# Nanobody designs against the Calx-beta domain of adhesion G-protein coupled receptor V1

The target was the Calx-beta domain of human adhesion G-protein coupled receptor V1.

Target sequence: TVIIEANDDPNGIFSLEPIDKAVEEGKTNAFWILRHRGYFGSVSVSWQLFQNDSALQPGQEFYETSGTVNFMDGEEAKPIILHAFPDKIPEFNEFYFLKLV

Starting nanobody, numbered sequentially along the chain: EVQLVESGGGLVQPGRSLTLSCAASGSTFDDYLMGWYRQAPGKQRELVAAIADDWIRYADSVKGRFTISRDNAKNSIYLQMNSLRPEDTALYYCARFEGNNGDDIYWGQGTQVTVSS

Backbone model:
């Protein structure tokens, strides 16, 4: 089992839900970027997975380790979808941080 | 290739219930984030509910009234809509998220729900 702790946007305009989540290998897992302070206009938000303050590389533990999410006018929440490799995640719990960048 | 087929829409009176279904052909729903979106005339398409494994999110406007569920054996998702209101009138779309965010979506054709007296 892989445990991922999501962090909020430090500027307070966006947040992630849930705050932390255990991720099962071979399963689809979702985090939601929540938009605050109104939903007007289009905006893009980038995300990145980290381990030990280093950006996680794609293709080892997770298929994707970064991405950009585009909010259209009026959109309140958009998902980040993570796909953990089966049999590539260590048997012990590993901590990763999902950050908005 | 996958096809998403929605069903269960119709005309109903306010306060009544409907159940929408979405079945996929060509591949399983297992490991995909699935959802229901709706689009009312003159408005943008908006998320209603999403489901991945045991994780579920609802739009604030439908919490407590709508329930999304998944039956992986039937390769289907459902939307139970209770206490329907005229503002729920819309074309409802089944969605499968194809990538790592909400911008890469495979859409169904939609099923119309009309709530009026």
């Amino acid at each position: 089992t892989v445990i991922i702790e999501a962090n909020d946007d430090p500027n307070g305009i966006f947040s992630l839900e849930p705050i932390d989540k255990a991720v099962e290998e071979g399963k689809t897992n979702a985090f939601w970027i929540l938009r605050h302070r109104g939903y007007f206009g289009s905006v893009s938000v980038s995300w990145q997975l980290f381990q030990n303050d280093s950006a996680l590389q794609p293709g080892q533990e997770f298929y994707e380790t970064s991405g950009t999410v585009n909010f259209m006018d009026g959109e309140e929440a958009k998902p980040i979808i993570l796909h953990a490799f089966p049999d590539k995640i260590p048997e012990f719990n590993e901590f990763y941080f999902l950050k908005l960048v | 290739e996958v096809q998403l087929v929605e069903s269960g829409g119709g005309l109903v009176q306010p306060g009544r219930s409907l159940t929408l279904s979405c079945a996929a052909s060509g591949s399983t729903f297992d490991d995909y984030l699935m959802g229901w979106y709706r689009q009312a005339p003159g408005k943008q398409r908006e998320l209603v509910a999403a489901i991945a494994d045991d994780w579920i999110r609802y739009a604030d406007s439908v919490k407590g009234r709508f329930t999304i569920s998944r039956d992986n054996a039937k390769n289907s998702i459902y939307l139970q809509m209770n206490s329907l209101r005229p503002e729920d009138t819309a074309l409802y779309y089944c969605a499968r998220f194809e990538g790592n965010n909400g911008d890469d979506i495979y859409w169904g054709q939609g099923t119309q729900v009309t709530v009026s007296s």

All structures and binding effects described here were predicted by computation, and none was measured in a laboratory.

## 1. R57K

Arg57, in the nanobody's CDR2, formed a salt bridge with target Glu17 and lay against target Trp32. R57K was predicted to be binding-neutral. Lysine kept both interactions, so either long, positive side chain seemed to serve. The starting sequence remained the working design.

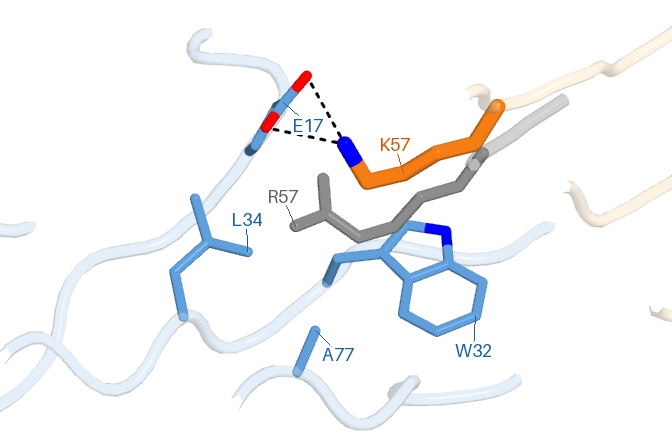
R57K, with the old side chain in gray, the new one in orange, and target Glu17, Trp32, Leu34 and Ala77 in blue. Only one of the repeated predictions is pictured each time, with dashes for its possible hydrogen bonds; the text counts only contacts that most of the models share.

## 2. W55T, R57K and N100T

Here R57K was joined by W55T in CDR2 and N100T in CDR3. Trp55 had rested on target Trp32, while Asn100 touched target Trp47 and Glu64 and hydrogen-bonded to the backbones of Ser66 and Ile81. Together the changes produced a predicted gain in binding, and all three entered the working design.

Thr55 hydrogen-bonded to target Lys21 and touched Ala30, while Thr100 traded the Ser66 bond for one to Glu64. Binder Asn101 also gained a bond to target Trp47. These polar contacts plausibly helped, but neither threonine was tested alone.

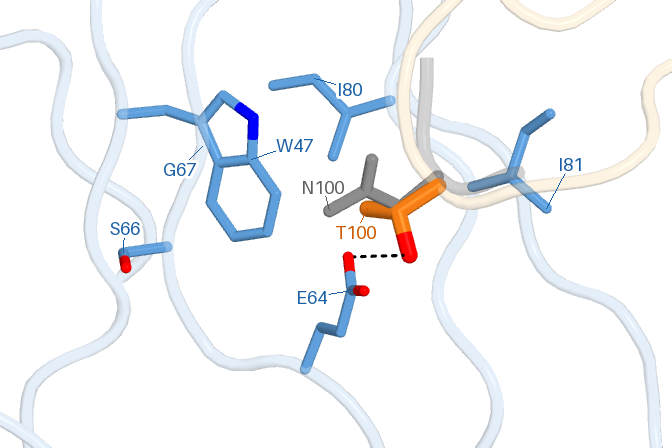
N100T among target Trp47, Glu64, Ser66 and Ile81.

## 3. D54E

Asp54 in CDR2 lay against target Lys21 and formed a salt bridge with it. My read on D54E, from the prediction, was probably no real difference in affinity, and it was not kept. The longer glutamate made no lasting target contact. A new salt bridge between binder Asp60 and target Arg37 may have compensated.

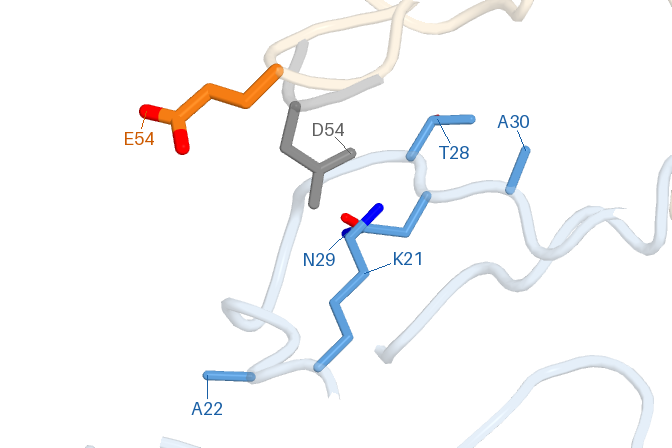
D54E near target Lys21, Thr28 and Asn29.

## 4. L33I

Leu33 in CDR1 sat on a hydrophobic patch formed by target Ala30, Trp32, Pro79 and Ile81. With L33I, modelled affinity was compromised, so leucine stayed. Isoleucine touched target Thr28, Ala30 and Ile81 but no longer reached Trp32 or Pro79. Branching closer to the backbone probably gave it a poorer shape for this patch.

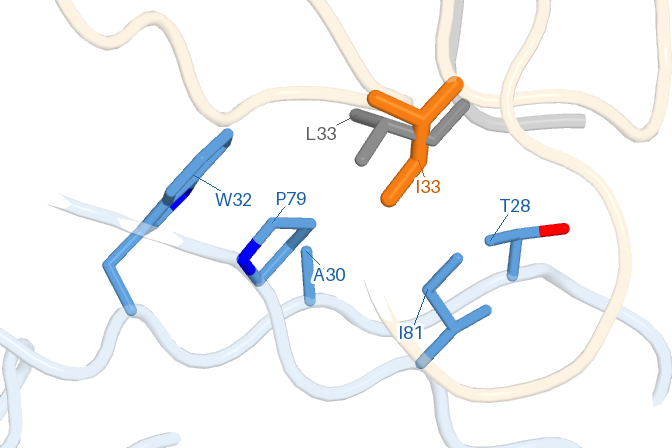
L33I beside target Thr28, Ala30, Trp32, Pro79 and Ile81.

## 5. T100W and D103L

In CDR3, Thr100 contacted target Trp47, Glu64 and the Ile81 backbone, while Asp103 hydrogen-bonded to target Asn70 and paired with Lys78. I'd call T100W with D103L a predicted loser for binding, and neither was kept.

Trp100 retained only packing against Glu64, and Leu103 lay on target Thr68 and Val69. Giving up polar bonds for hydrophobic bulk may have been the cost, though either change could have been responsible.

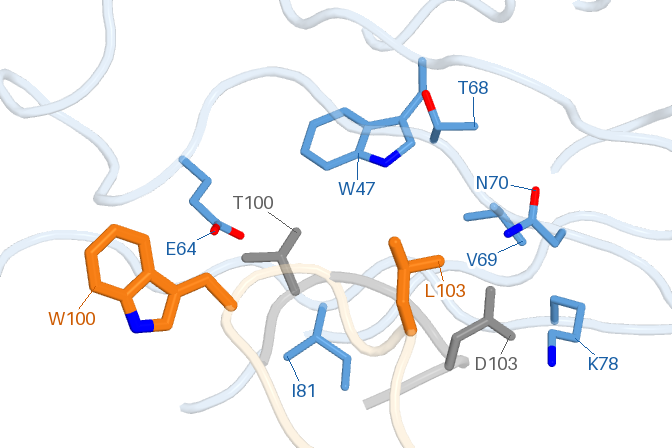
T100W and D103L with target Trp47, Glu64, Val69, Asn70 and Lys78.

## 6. D31Q, G99I and G102H

Asp31 in CDR1 bonded through its backbone to target Thr28. In CDR3, Gly99 grazed target Ile81, and Gly102 grazed target Lys78 and Pro79. Combined, D31Q, G99I and G102H were computed to be binding-neutral and were set aside.

The nanobody shifted on the target. Gln31 kept the backbone bond, Ile99 met target Tyr63 and His102 bonded to target Glu64, but binder Thr100 lost its backbone bond to Ile81. The gains and losses apparently cancelled.

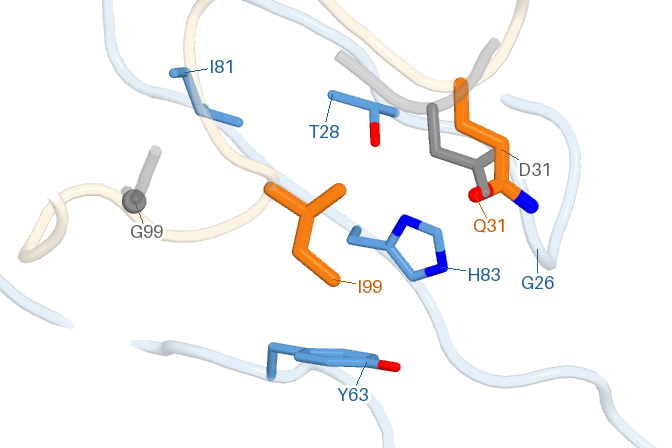
D31Q and G99I with target Thr28, Tyr63 and Ile81.

## 7. D31T

D31T altered only binder Asp31, whose backbone bonded to target Thr28. Introduced into the working design, it produced no net change in predicted binding and was not retained. Threonine preserved that bond, as one might expect for an interaction made by the main chain.

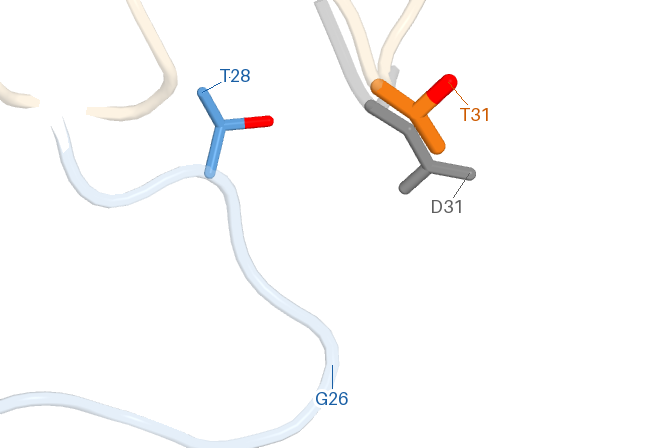
D31T next to target Gly26 and Thr28.

## 8. T100F

T100F put an aromatic ring where binder Thr100 had contacted target Trp47, Glu64 and Ile81. I read the prediction as probably no real difference in affinity, and threonine stayed. Phenylalanine lost the Trp47 contact and the hydrogen bond to Glu64, but lay against target Tyr63, Glu64 and His83. Unlike tryptophan in design 5, it preserved the backbone bond to Ile81, which may be why it was tolerated.

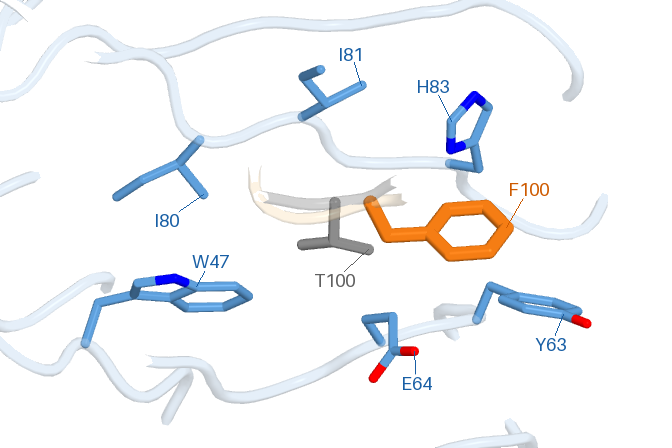
T100F among target Trp47, Tyr63, Glu64, Ile81 and His83.

## 9. L33M and N101I

Binder Leu33 covered the patch around target Trp32, and Asn101 in CDR3 hydrogen-bonded to target Trp47 while touching Thr68 and Val69. Predicted affinity was compromised by L33M with N101I, and both were dropped.

Methionine kept all of leucine's partners, whereas Ile101 touched only Val69. I suspect the lost Trp47 bond, which an isoleucine side chain cannot make, although the pairing left methionine's share unknown.

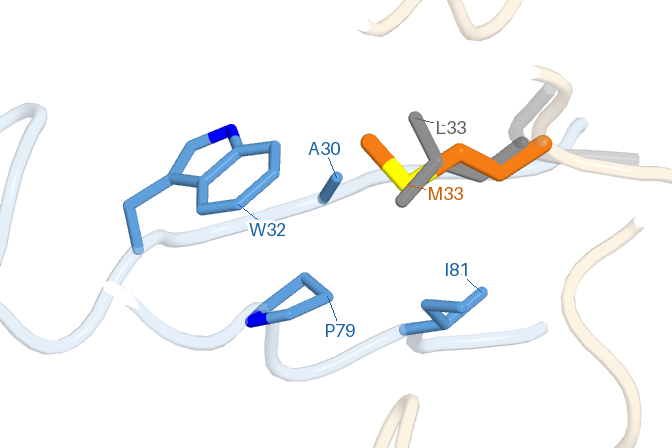
L33M against target Ala30, Trp32, Pro79 and Ile81.

## 10. A52Q

Ala52 in CDR2 only brushed target Thr28. I'd call A52Q a narrow winner for predicted binding, and it joined the working design.

Glutamine hydrogen-bonded to the target backbone at Thr28 and Ala30 and to the Thr28 side chain, and it touched Asn29. Its amide probably reached polar groups that a methyl could not use. Binder Asp31 also gained bonds to target Thr28, while binder Asp54 lost its salt bridge, perhaps limiting the benefit.

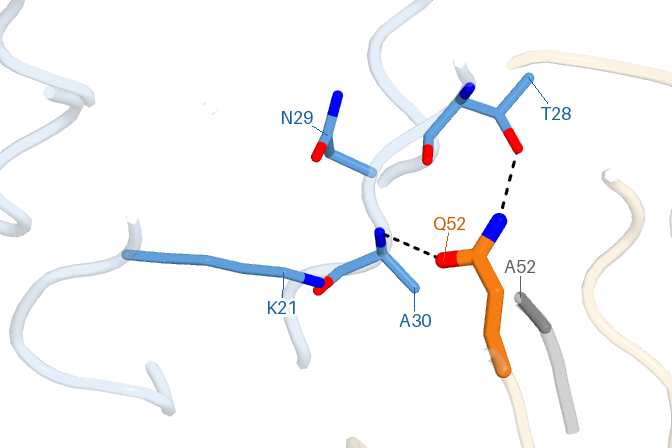
A52Q beside target Lys21, Thr28, Asn29 and Ala30.

## 11. F97I

Phe97 in CDR3 rested on target Pro79 and Ile81. F97I was a slight gain for modelled binding and was carried forward. The smaller isoleucine only skimmed those residues. Elsewhere, binder Gln52 met target Ala30 and binder Asp60 bonded to target Tyr39, while binder Asp103 lost its salt bridge. The contacts did not clearly explain the gain.

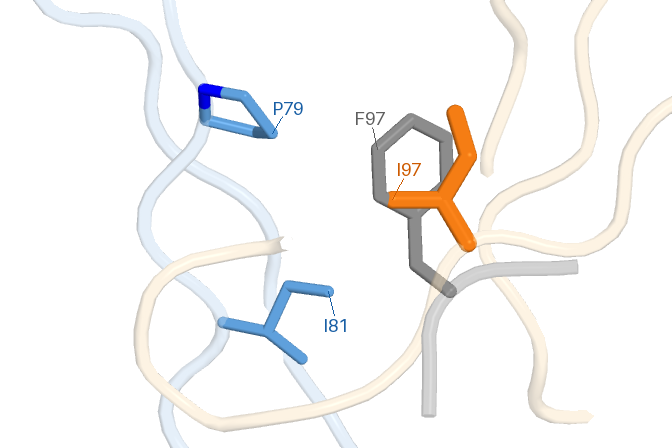
F97I near target Pro79 and Ile81.

## 12. T28I and D103E

Neither the nanobody's own Thr28, in CDR1, nor its Asp103 now had a stable contact with the target. Introduced together, T28I and D103E produced a gain in predicted binding, and this became the working design.

Neither new residue settled against the target. Binder Gln52 gained a hydrogen bond to target Lys21, and binder Asp31 lost its bonds to target Thr28. The effect may have been indirect, and I could not assign it to either change.

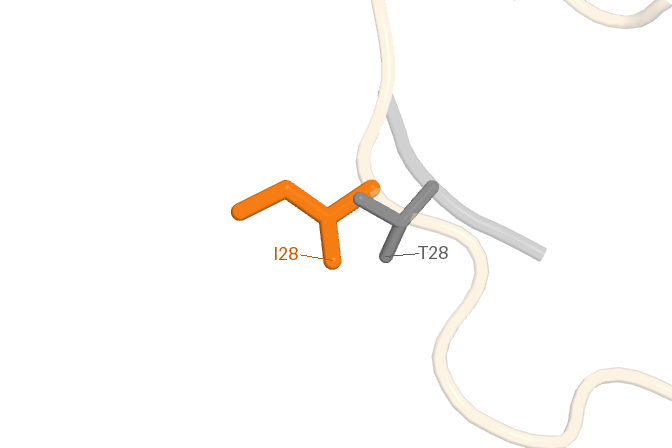
T28I on the nanobody, with no target residue near enough to be drawn.

## 13. L33T and G102I

Binder Leu33 still spanned target Ala30, Trp32, Pro79 and Ile81, and binder Gly102 lightly touched the last two. My read on L33T with G102I was a large loss in predicted affinity, and both were discarded.

The binding pose moved, Thr33 reached only Ala30, and Ile102 found no lasting partner. A short, polar residue probably covered the patch poorly, though replacing a flexible glycine could also have disturbed CDR3.

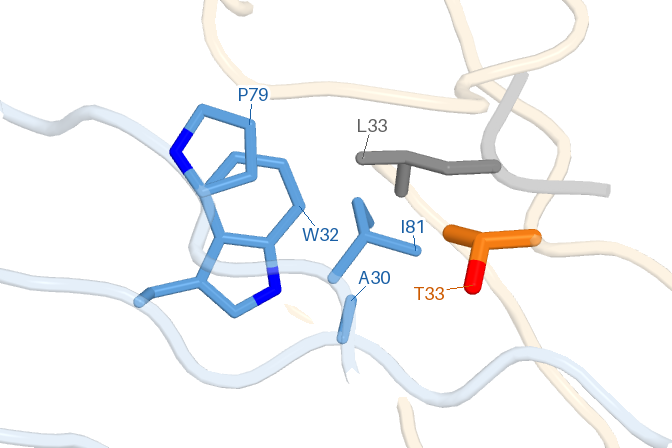
L33T with target Ala30, Trp32, Pro79 and Ile81.

## 14. D31W

By now binder Asp31 made only glancing contact with target Lys27 and Thr28. With D31W, computed affinity was slightly compromised, so aspartate stayed. Tryptophan lay against Lys27 and bonded through its backbone to target Thr28. Those added contacts offered no explanation for the small loss.

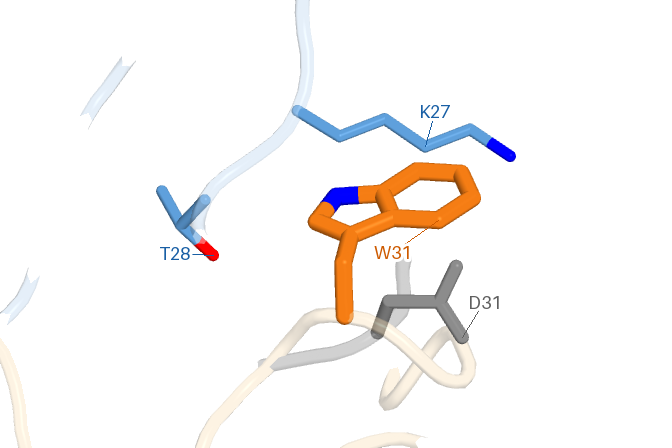
D31W beside target Lys27 and Thr28.

## 15. Q52F

Binder Gln52 hydrogen-bonded to target Lys21 and to the target backbone at Thr28 and Ala30. I'd call Q52F a loser for predicted binding, and glutamine was retained. The ring lay along target Thr28, Asn29 and Ala30 but made none of those bonds. Packing alone seemed a poor substitute on this polar stretch.

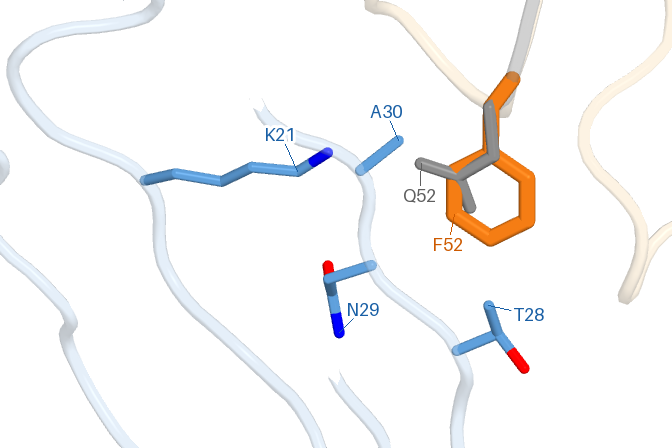
Q52F among target Lys21, Thr28, Asn29 and Ala30.

## 16. D30N and I105V

Asp30 in CDR1 and Ile105 in CDR3 had no consistent target partners. D30N with I105V was binding-neutral in the model, and the working design stood. The replacements also stayed clear of the target, which probably explained why these conservative changes mattered little.

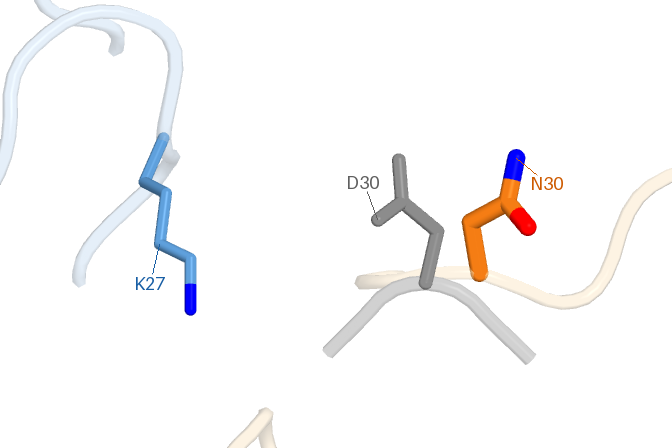
D30N near target Lys27.

## 17. K57H

Binder Lys57 by this point lay against target Trp32 and Leu34. Placed in the working design, K57H produced no net change in expected binding and was not adopted. Histidine hydrogen-bonded to target Glu17 and touched Trp32 and Ala77. Arginine, lysine and histidine all contacted Trp32, which may be why the position accepted each.

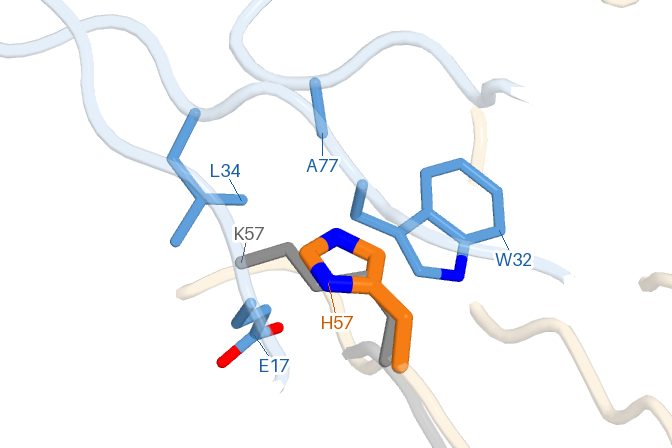
K57H with target Glu17, Trp32, Leu34 and Ala77.

## 18. Q52W, T55I and T100F

Binder Gln52 and Thr55 both hydrogen-bonded to target Lys21, with Gln52 also holding the nearby backbone, and binder Thr100 contacted target Trp47, Glu64 and Ile81. I read the combination of Q52W, T55I and T100F as a large predicted loss in affinity, and none was kept.

Trp52 packed broadly and kept the bond to the target's Thr28 backbone, and Ile55 touched target Pro18, but neither hydrogen-bonded to Lys21. Phe100 preserved the Ile81 backbone bond. Since T100F alone had been neutral in an earlier background, the CDR2 changes were the likelier cause.

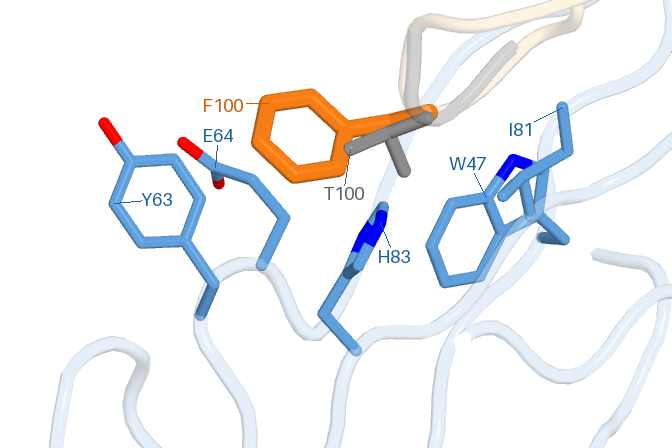
T100F beside target Trp47, Tyr63, Glu64, Ile81 and His83.

## The final design and what the target wants

The best overall was design 12, carrying T28I, A52Q, W55T, R57K, F97I, N100T and D103E. It was predicted to bind far better than the start, with moderate confidence in the modelled interface.

Final sequence: EVQLVESGGGLVQPGRSLTLSCAASGSIFDDYLMGWYRQAPGKQRELVAAIQDDTIKYADSVKGRFTISRDNAKNSIYLQMNSLRPEDTALYYCARIEGTNGEDIYWGQGTQVTVSS

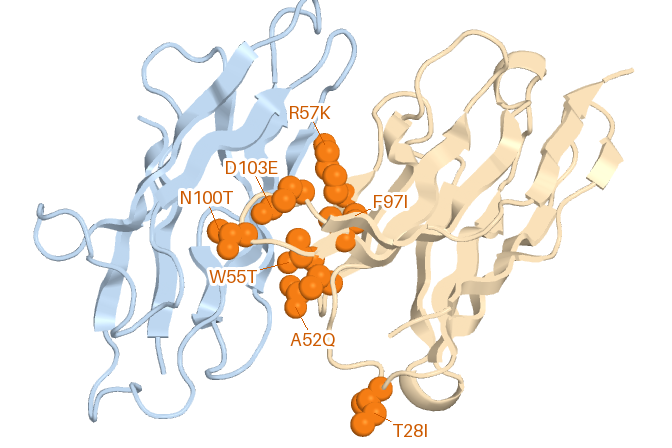
The whole final complex, with the target pale blue, the nanobody pale orange and side chains that differ from the start as orange spheres.

The predictions favored a hydrophobic center with hydrogen bonds on either side. At the center, binder Leu33 covered target Ala30, Trp32, Pro79 and Ile81, while binder Leu47, Ala50 and Lys57 also met Trp32. Position 57 accepted arginine or histidine about equally.

In CDR2, the predictions favored polar side chains, with Gln52 bonding to the target backbone and, alongside Thr55, to target Lys21. In CDR3, they favored a residue at 100 that kept the backbone bond to target Ile81, as threonine and phenylalanine did, and apparently Asn101 for its bond to target Trp47. Binder Ile28, Ile97 and Glu103 came with predicted gains that their contacts did not explain.

The clearest things to avoid were isoleucine at binder position 33 and phenylalanine in place of Gln52. Designs with several changes suggested wider caution about replacing Leu33 or trading polar contacts for hydrophobic bulk. The changes tried at binder positions 30, 31, 54 and 105 brought no predicted benefit.